Interviewer: What is the target?

Designer: A cyanovirin-N domain-containing protein from the fungus Alternaria, section Alternaria, or possibly one domain of it.

Interviewer: The target sequence is: MKLHFAISCLAIATTTQAASYWCKCTGGSDVDIAGITYSCCSNGVSIPNKGTLTGQFFNKHKDCVVDAGSPLDVTSNSFANCCRGDPRAKLNGAQCNPN

The starting binder, an 89-residue miniprotein, is: QQQQQFSPEEQQEIRQILQQFQRRYRQFAREVDRHENLDEEEKQERKELGRKAIQHTQQQQQQPGGLSASELRKIFRDYQGFLQAQLQN

A model of the two together, with the target as the first chain:
Amino acid sequence: MKLHFAISCLAIATTTQAASYWCKCTGGSDVDIAGITYSCCSNGVSIPNKGTLTGQFFNKHKDCVVDAGSPLDVTSNSFANCCRGDPRAKLNGAQCNPN
Amino acid sequence: QQQQQFSPEEQQEIRQILQQFQRRYRQFAREVDRHENLDEEEKQERKELGRKAIQHTQQQQQQPGGLSASELRKIFRDYQGFLQAQLQN
Repeated sequence: MKLHFAISCLAIATTTQAASYWCKCTGGSDVDIAGITYSCCSNGVSIPNKGTLTGQFFNKHKDCVVDAGSPLDVTSNSFANCCRGDPRAKLNGAQCNPN
Repeated sequence: QQQQQFSPEEQQEIRQILQQFQRRYRQFAREVDRHENLDEEEKQERKELGRKAIQHTQQQQQQPGGLSASELRKIFRDYQGFLQAQLQN
């Protein structure tokens, strides 16, 4: 009789999973944050030397998932510029997180 | 008169776009109400977001300078997409 292998090393979650950032405008009402985050996400933000980055808006947390092709600080600053520049409301900036 | 920087034709277009916001919101509210996977609290929250976004746009339109028809068309396009996201996520 052979040894039964119950292979339970099912999920080796590595730290290399950060393929995206979750970005959200900050510094305003929940309505403005949600609406302007959506606008920046769908119309795109300008990334220095790379052009326009768009993302996928997720309603659960009212944030934008973008590709992590640029450094977090660069992406966050570009998103923040879009949030601050929207004519509908004066928002503070943005927060992007890899997690 | 807010329309002193906009032509009569542009002022008419602005009014028509603002009416489109209201019509789209009413359609959205019905779509939310029939949504199979939202509880009543979520339905009210999403309808409130859609309603407040219109109110904010109207408030911006009433400020000095207002919003041009071109700006309003862009905001309306974003509004439609935002409402659609409320139905899918």

Where is the site?

Designer: It spans the target's helical Val31, Asp32, Ala34, Gly35, Tyr38, Ser39 and Asn43, strand residues Phe57 and Lys62, and loop residues Asn59, Pro87 and Arg88. Every structure and binding effect here is computed, not measured. Each mutant is made from and compared with the incumbent, the best design so far.

Interviewer: Predict what changing the binder's arginine 46 to serine does to engagement.

Designer: Probably nothing, so the starting design stays. It has no reliable docked position, and Ser46, in the second helix, finds no lasting contact.

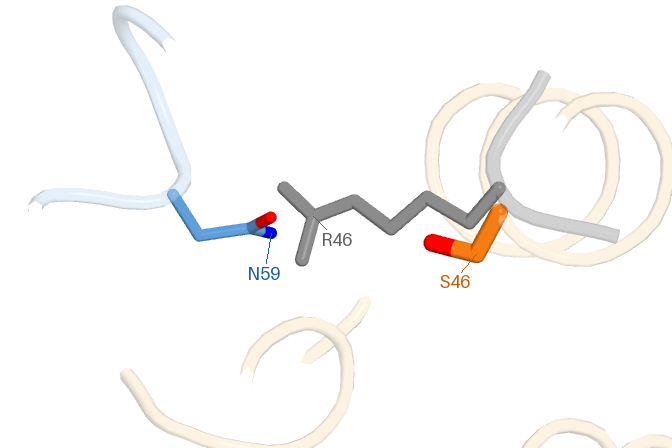
Arginine 46 to serine near target Asn59, with the old side chain gray, the new one orange and target residues blue. These views use one predicted model apiece and draw its polar contacts as dashes; some don't hold up in repeat predictions, and the text doesn't count them.

Interviewer: The effect of lysine 52 to valine?

Designer: None predicted. This second-helix substitution trades a charge for a small hydrophobic group, but the binder's placement remains uncertain.

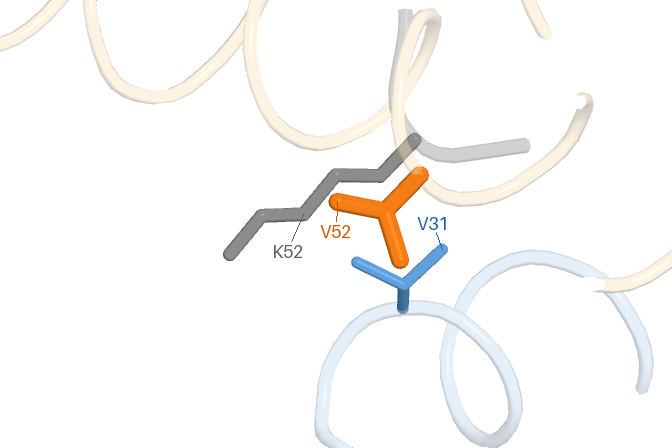
Lysine 52 to valine, with target Val31.

Interviewer: Does glutamine 86 to histidine make the binder less effective?

Designer: Yes, in the prediction. The position is in the third helix, but neither version docks convincingly, so contacts cannot explain the decline.

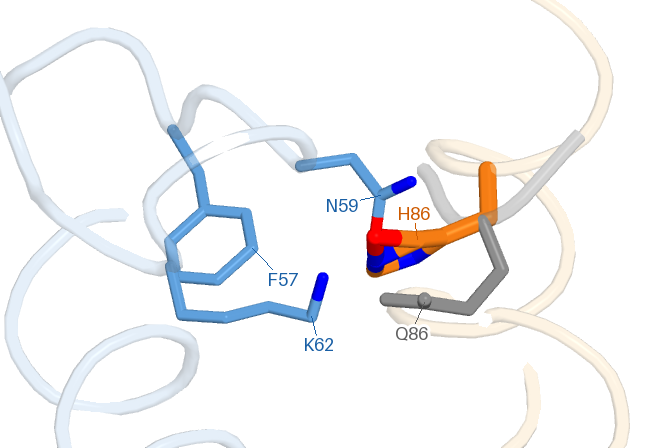
Glutamine 86 to histidine, with target Phe57, Asn59 and Lys62.

Interviewer: Suppose we change alanine 53 to isoleucine. What happens?

Designer: Predicted binding increases greatly, and this becomes the incumbent. A defined complex emerges, with Ile53 in the second helix resting against the target's Val31. The larger hydrophobic side chain plausibly reaches a surface that alanine cannot, helping the binder settle.

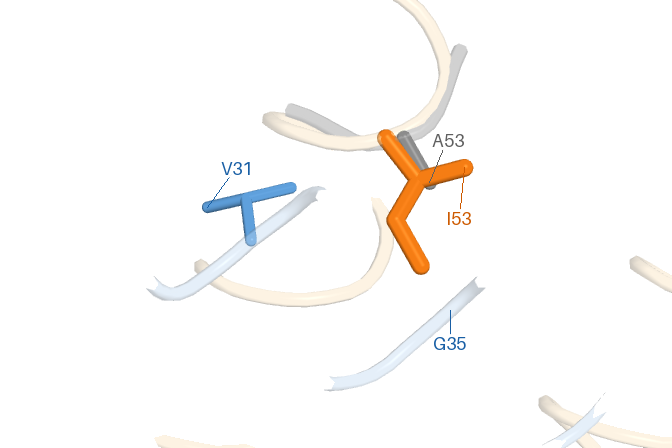
Alanine 53 to isoleucine, with target Val31 and Gly35.

Interviewer: True or false: arginine 46 to tyrosine, with glutamate 71 to leucine, weakens binding.

Designer: True, it is predicted to become much weaker. In the incumbent, Arg46 grazes the target's Asn59, and Glu71 in the third helix lies against the target's Pro87. The mutant loses its reliable placement, and either substitution could be responsible.

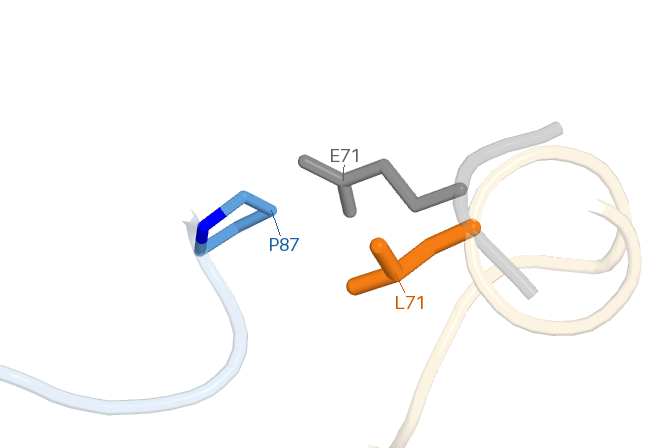
Glutamate 71 to leucine, with target Pro87.

Interviewer: What do you expect from histidine 56 to asparagine?

Designer: Probably stronger engagement, so it is carried forward. His56, in the second helix, touches the target's Val31 and hydrogen-bonds to its Asp32. Asn56 keeps only the hydrogen bond. A compact donor may suit that carboxylate better than a ring, though the contacts alone don't explain the gain.

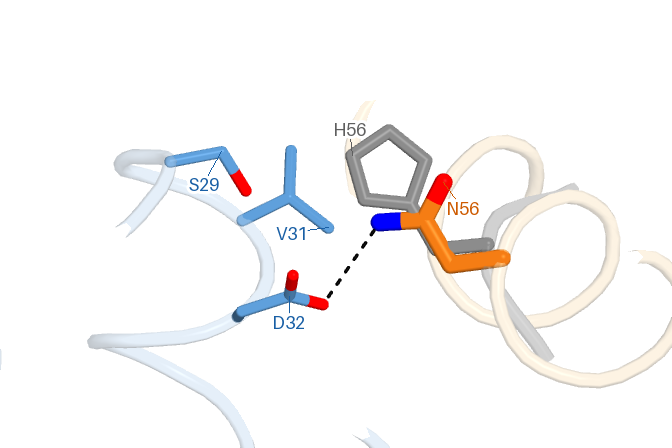
Histidine 56 to asparagine, with target Ser29, Val31 and Asp32.

Interviewer: A verdict on isoleucine 75 to valine, with alanine 85 to asparagine?

Designer: Improvement, as modelled, and both third-helix substitutions are kept. Val75 meets the target's Arg88 as isoleucine does. Ala85 touches the target's Phe57, whereas Asn85 hydrogen-bonds to that residue's backbone and leans on Tyr38. The binder's Asn89 also bonds to the backbone of target Asn59, while its Phe82 leaves target Gly35. The new hydrogen bonds may help, but neither substitution can be credited alone.

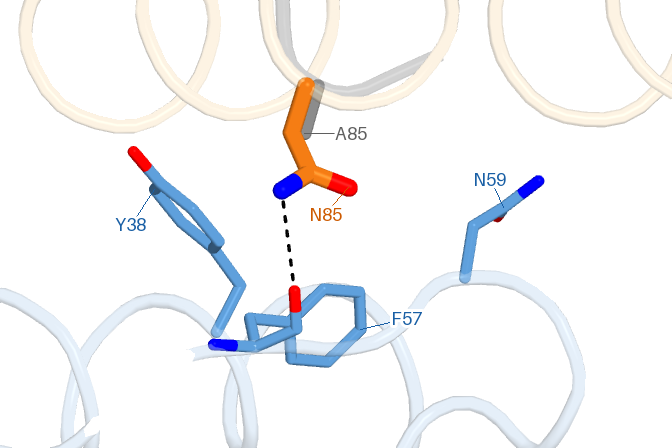
Alanine 85 to asparagine, with target Tyr38, Phe57 and Asn59.

Interviewer: Is the binder less effective with phenylalanine 76 to threonine?

Designer: No, it is predicted to be more effective and takes over as incumbent. Neither residue at this third-helix position holds a target contact. Elsewhere, the binder's Gln60 gains a hydrogen bond to the backbone of target Arg88, and its Tyr79 settles against that arginine, while its Leu49 leaves target Val31. Removing the bulky ring may let the helices sit differently.

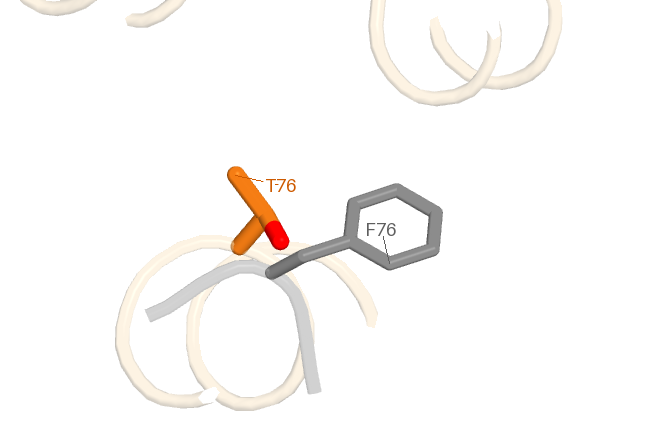
Phenylalanine 76 to threonine, with no target residue close enough to draw.

Interviewer: And if we introduce glycine 65 to alanine?

Designer: Predicted binding decreases. Neither residue in this binder loop engages the target, yet Asn85 loses its bond to the backbone of target Phe57. Glycine allows backbone angles that alanine disfavors, so the loop may need that freedom to position the third helix.

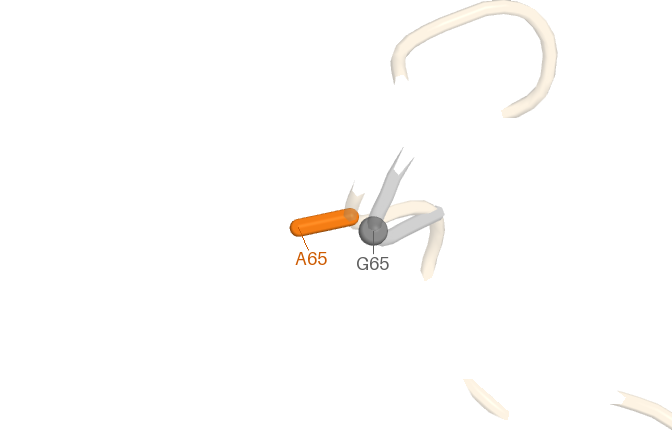
Glycine 65 to alanine, with no target residue close enough to draw.

Interviewer: True or false: lysine 52 to glutamate, with glutamine 55 to arginine, makes a weaker binder.

Designer: False; predicted binding barely shifts, and the incumbent stays. Glu52 rests on the target's Val31 as lysine does, suggesting that the contact uses the carbon chain and not the charge. Position 55, also in the second helix, has no lasting contact either way.

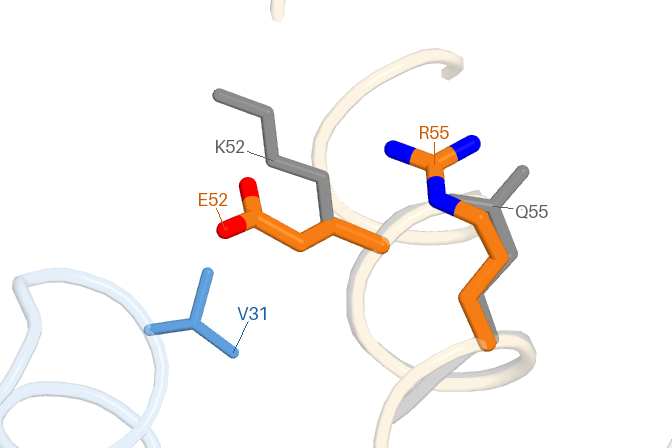
Lysine 52 to glutamate and glutamine 55 to arginine, with target Val31.

Interviewer: Your prediction for arginine 46 to methionine?

Designer: Probably weaker engagement. The light contact with target Asn59 disappears. The binder's Asn85 trades its Phe57 backbone bond for contact with Tyr38, and its Gln86 gains a bond to target Lys62. Arginine may help align this end of the interface, a role the earlier serine mutant could hide because its parent has no settled placement.

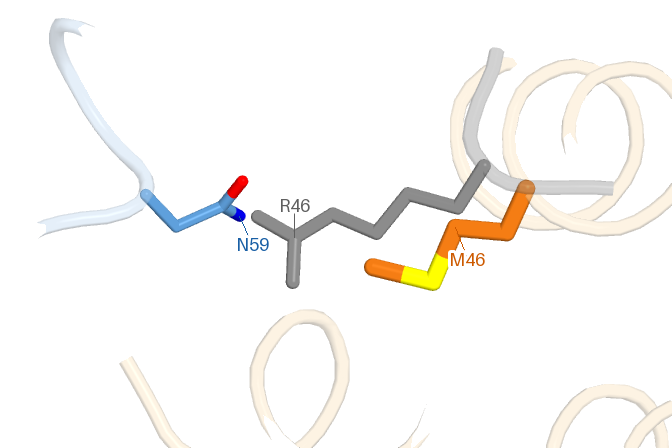
Arginine 46 to methionine, with target Asn59.

Interviewer: Sum up leucine 67 to tyrosine.

Designer: Decline, and the predicted drop is large. Leu67, in the binder's loop, sits against the target's Pro87. Tyrosine reaches Arg88 too, but the binder's Gln60 loses its contact with Arg88 and its bonds to the backbone of both residues. New contacts, including a salt bridge from binder Asp78 to Arg88, don't compensate. The ring seems to crowd out Gln60.

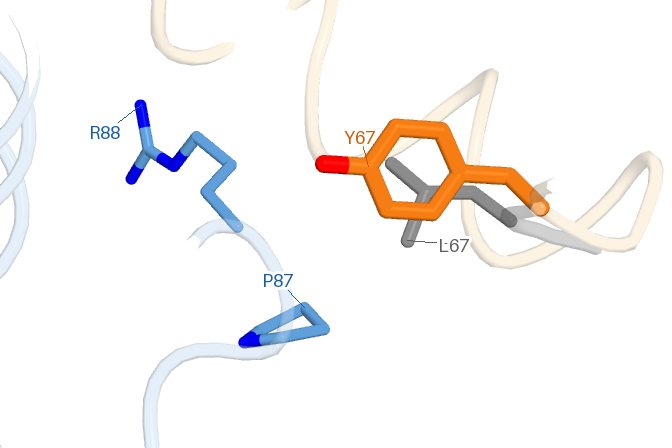
Leucine 67 to tyrosine, with target Pro87 and Arg88.

Interviewer: Does leucine 67 to phenylalanine reduce effectiveness?

Designer: Yes, sharply, according to the prediction. Phenylalanine also spreads over Pro87 and Arg88. The binder's Gln60 loses its Pro87 backbone bond, Asp78 no longer lies snugly against target Ser39, and Asn85 loses its Phe57 bond. With no hydroxyl here, aromatic bulk is the likely problem in both mutants.

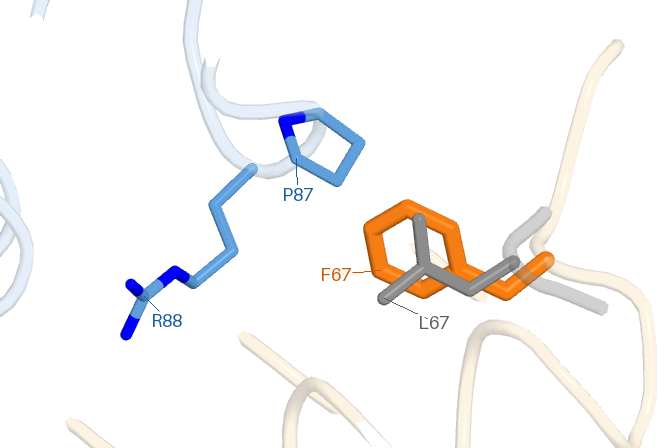
Leucine 67 to phenylalanine, with target Pro87 and Arg88.

Interviewer: What happens with aspartate 78 to glycine?

Designer: Predicted binding falls steeply. Asp78, in the third helix, hydrogen-bonds to the target's Ser39 and Asn43, and without it no dependable complex forms. Glycine removes the carboxylate that accepts those bonds and may also loosen the helix.

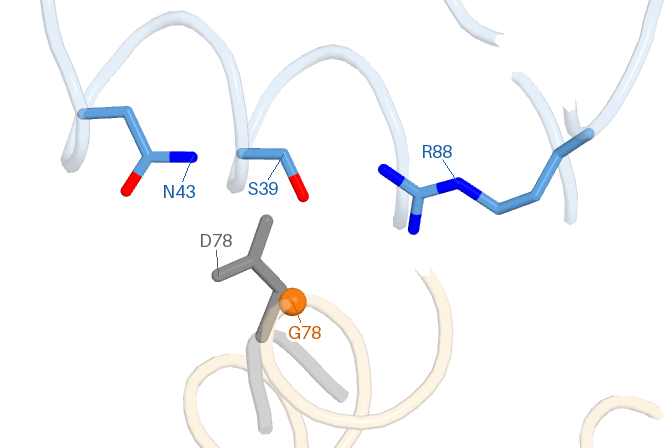
Aspartate 78 to glycine, with target Ser39, Asn43 and Arg88.

Interviewer: True or false: glutamine 86 to threonine weakens the binder.

Designer: True, by a wide predicted margin. Gln86 hydrogen-bonds to the target's Asn59, while threonine merely touches it. Threonine is probably too short to make the bond, and the earlier decline with histidine also fits a preference for glutamine's flexible amide.

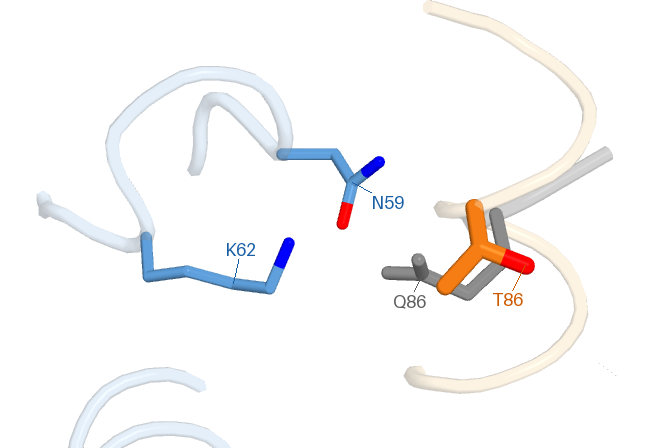
Glutamine 86 to threonine, with target Asn59 and Lys62.

Interviewer: Predict the consequence of lysine 74 to glutamine, with arginine 77 to glutamine.

Designer: Probably much weaker engagement. In the third helix, position 74 just brushes the target's Asn43 before and after, and position 77 holds no contact. Elsewhere, the binder's Asp78 gains a salt bridge to target Arg88, and Asn85 swaps its Phe57 bond for contact with Tyr38. Losing two positive charges may alter the helix or its electrostatics, but the contacts don't account for so large a drop.

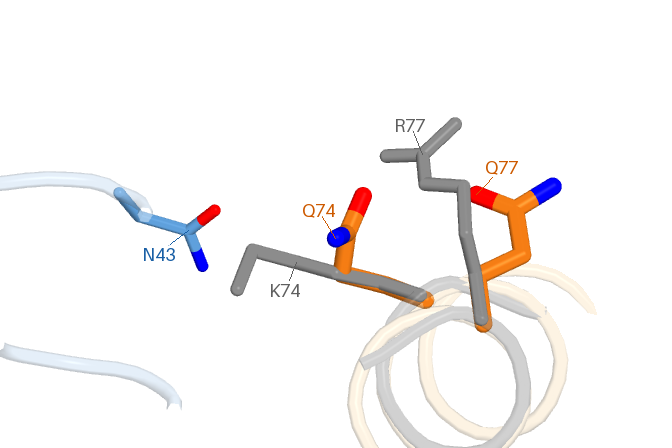
Lysine 74 to glutamine and arginine 77 to glutamine, with target Asn43.

Interviewer: A one-word effect for lysine 52 to glutamine?

Designer: None expected, so lysine stays. Glutamine keeps the contact with target Val31, again suggesting that charge matters little here.

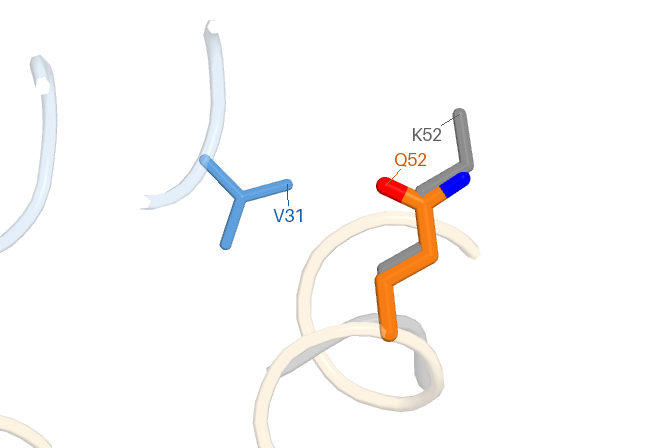
Lysine 52 to glutamine, with target Val31.

Interviewer: Is the binder less effective with lysine 52 to glutamate plus leucine 67 to tyrosine?

Designer: Yes, far less in the model. Glu52 still meets target Val31, joined by the binder's Leu49 and Ile53. But Tyr67 again covers Pro87 and Arg88, Gln60 loses its hold on them, and binder Asp78 comes near the like-charged target Asp86. Tyrosine alone gives a large predicted loss, so it is the likely cause.

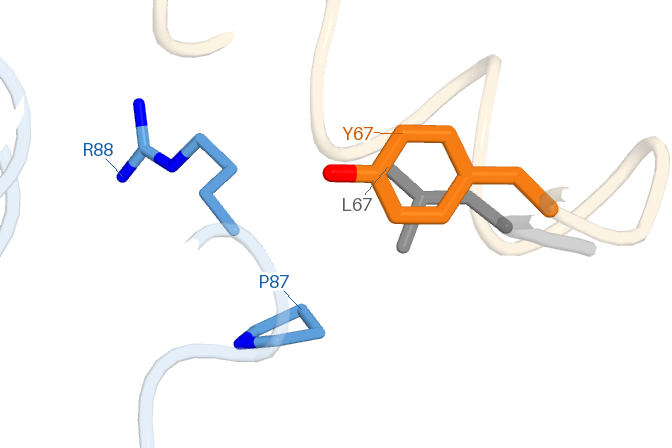
Leucine 67 to tyrosine, with target Pro87 and Arg88.

Interviewer: Suppose we change aspartate 78 to isoleucine.

Designer: Predicted binding decreases greatly, and the placement becomes unreliable. Isoleucine offers bulk but cannot hydrogen-bond to target Ser39 or Asn43. Together with the glycine mutant, this suggests that the polar bonds are what matters.

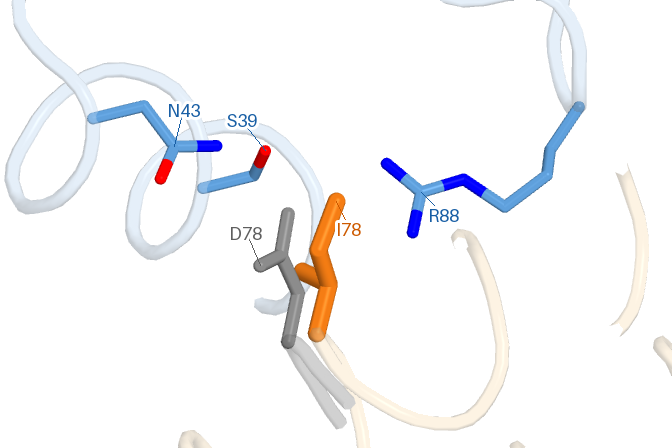
Aspartate 78 to isoleucine, with target Ser39, Asn43 and Arg88.

Interviewer: Which design is best overall?

Designer: The one combining alanine 53 to isoleucine, histidine 56 to asparagine, isoleucine 75 to valine, phenylalanine 76 to threonine and alanine 85 to asparagine. Its interface is confidently modelled, and its predicted binding is far better than the start's.

Its sequence is: QQQQQFSPEEQQEIRQILQQFQRRYRQFAREVDRHENLDEEEKQERKELGRKIIQNTQQQQQQPGGLSASELRKVTRDYQGFLQNQLQN

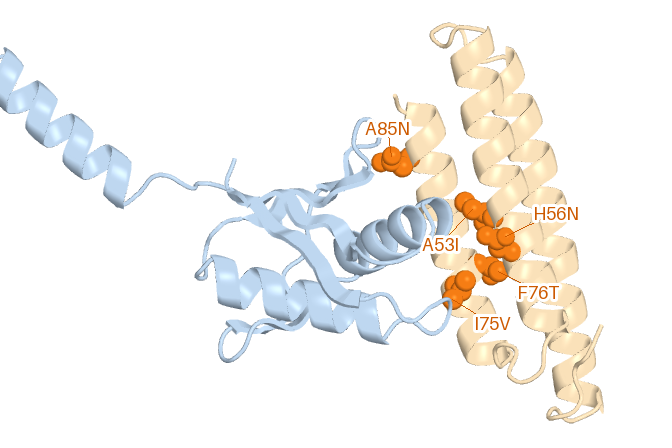
The final complex, with the target pale blue, the binder pale orange and side chains that differ from the start as orange spheres.

Interviewer: So what does this target want from a binder?

Designer: The predictions favor a third helix with well-placed polar groups: Asp78 for the target's Ser39 and Asn43, Asn85 for its Phe57 backbone, and Gln86 for its Asn59. Between them, the binder's Gly81 backbone bonds to target Tyr38, and its aromatic Phe82 nestles against Ala34, Tyr38 and Phe57.

At the target's Pro87 and Arg88, they favor the binder's Gln60 amide bonding to the backbone, with Leu67 and Glu71 against the proline and Val75 and Tyr79 against the arginine. Beside target Val31, binder position 52 accepts lysine, glutamate or glutamine. Ile53, Asn56 and Thr76 each improve predicted binding on arrival, although none is among the final interface's steady contacts.

The predictions argue against aromatic rings at binder position 67, giving up the hydrogen bonds at 78 or 86, and removing the charges at 74 and 77 together. They also favor keeping Gly65 and Arg46. Extra contacts are no bargain when they displace the hydrogen bonds to the target's backbone.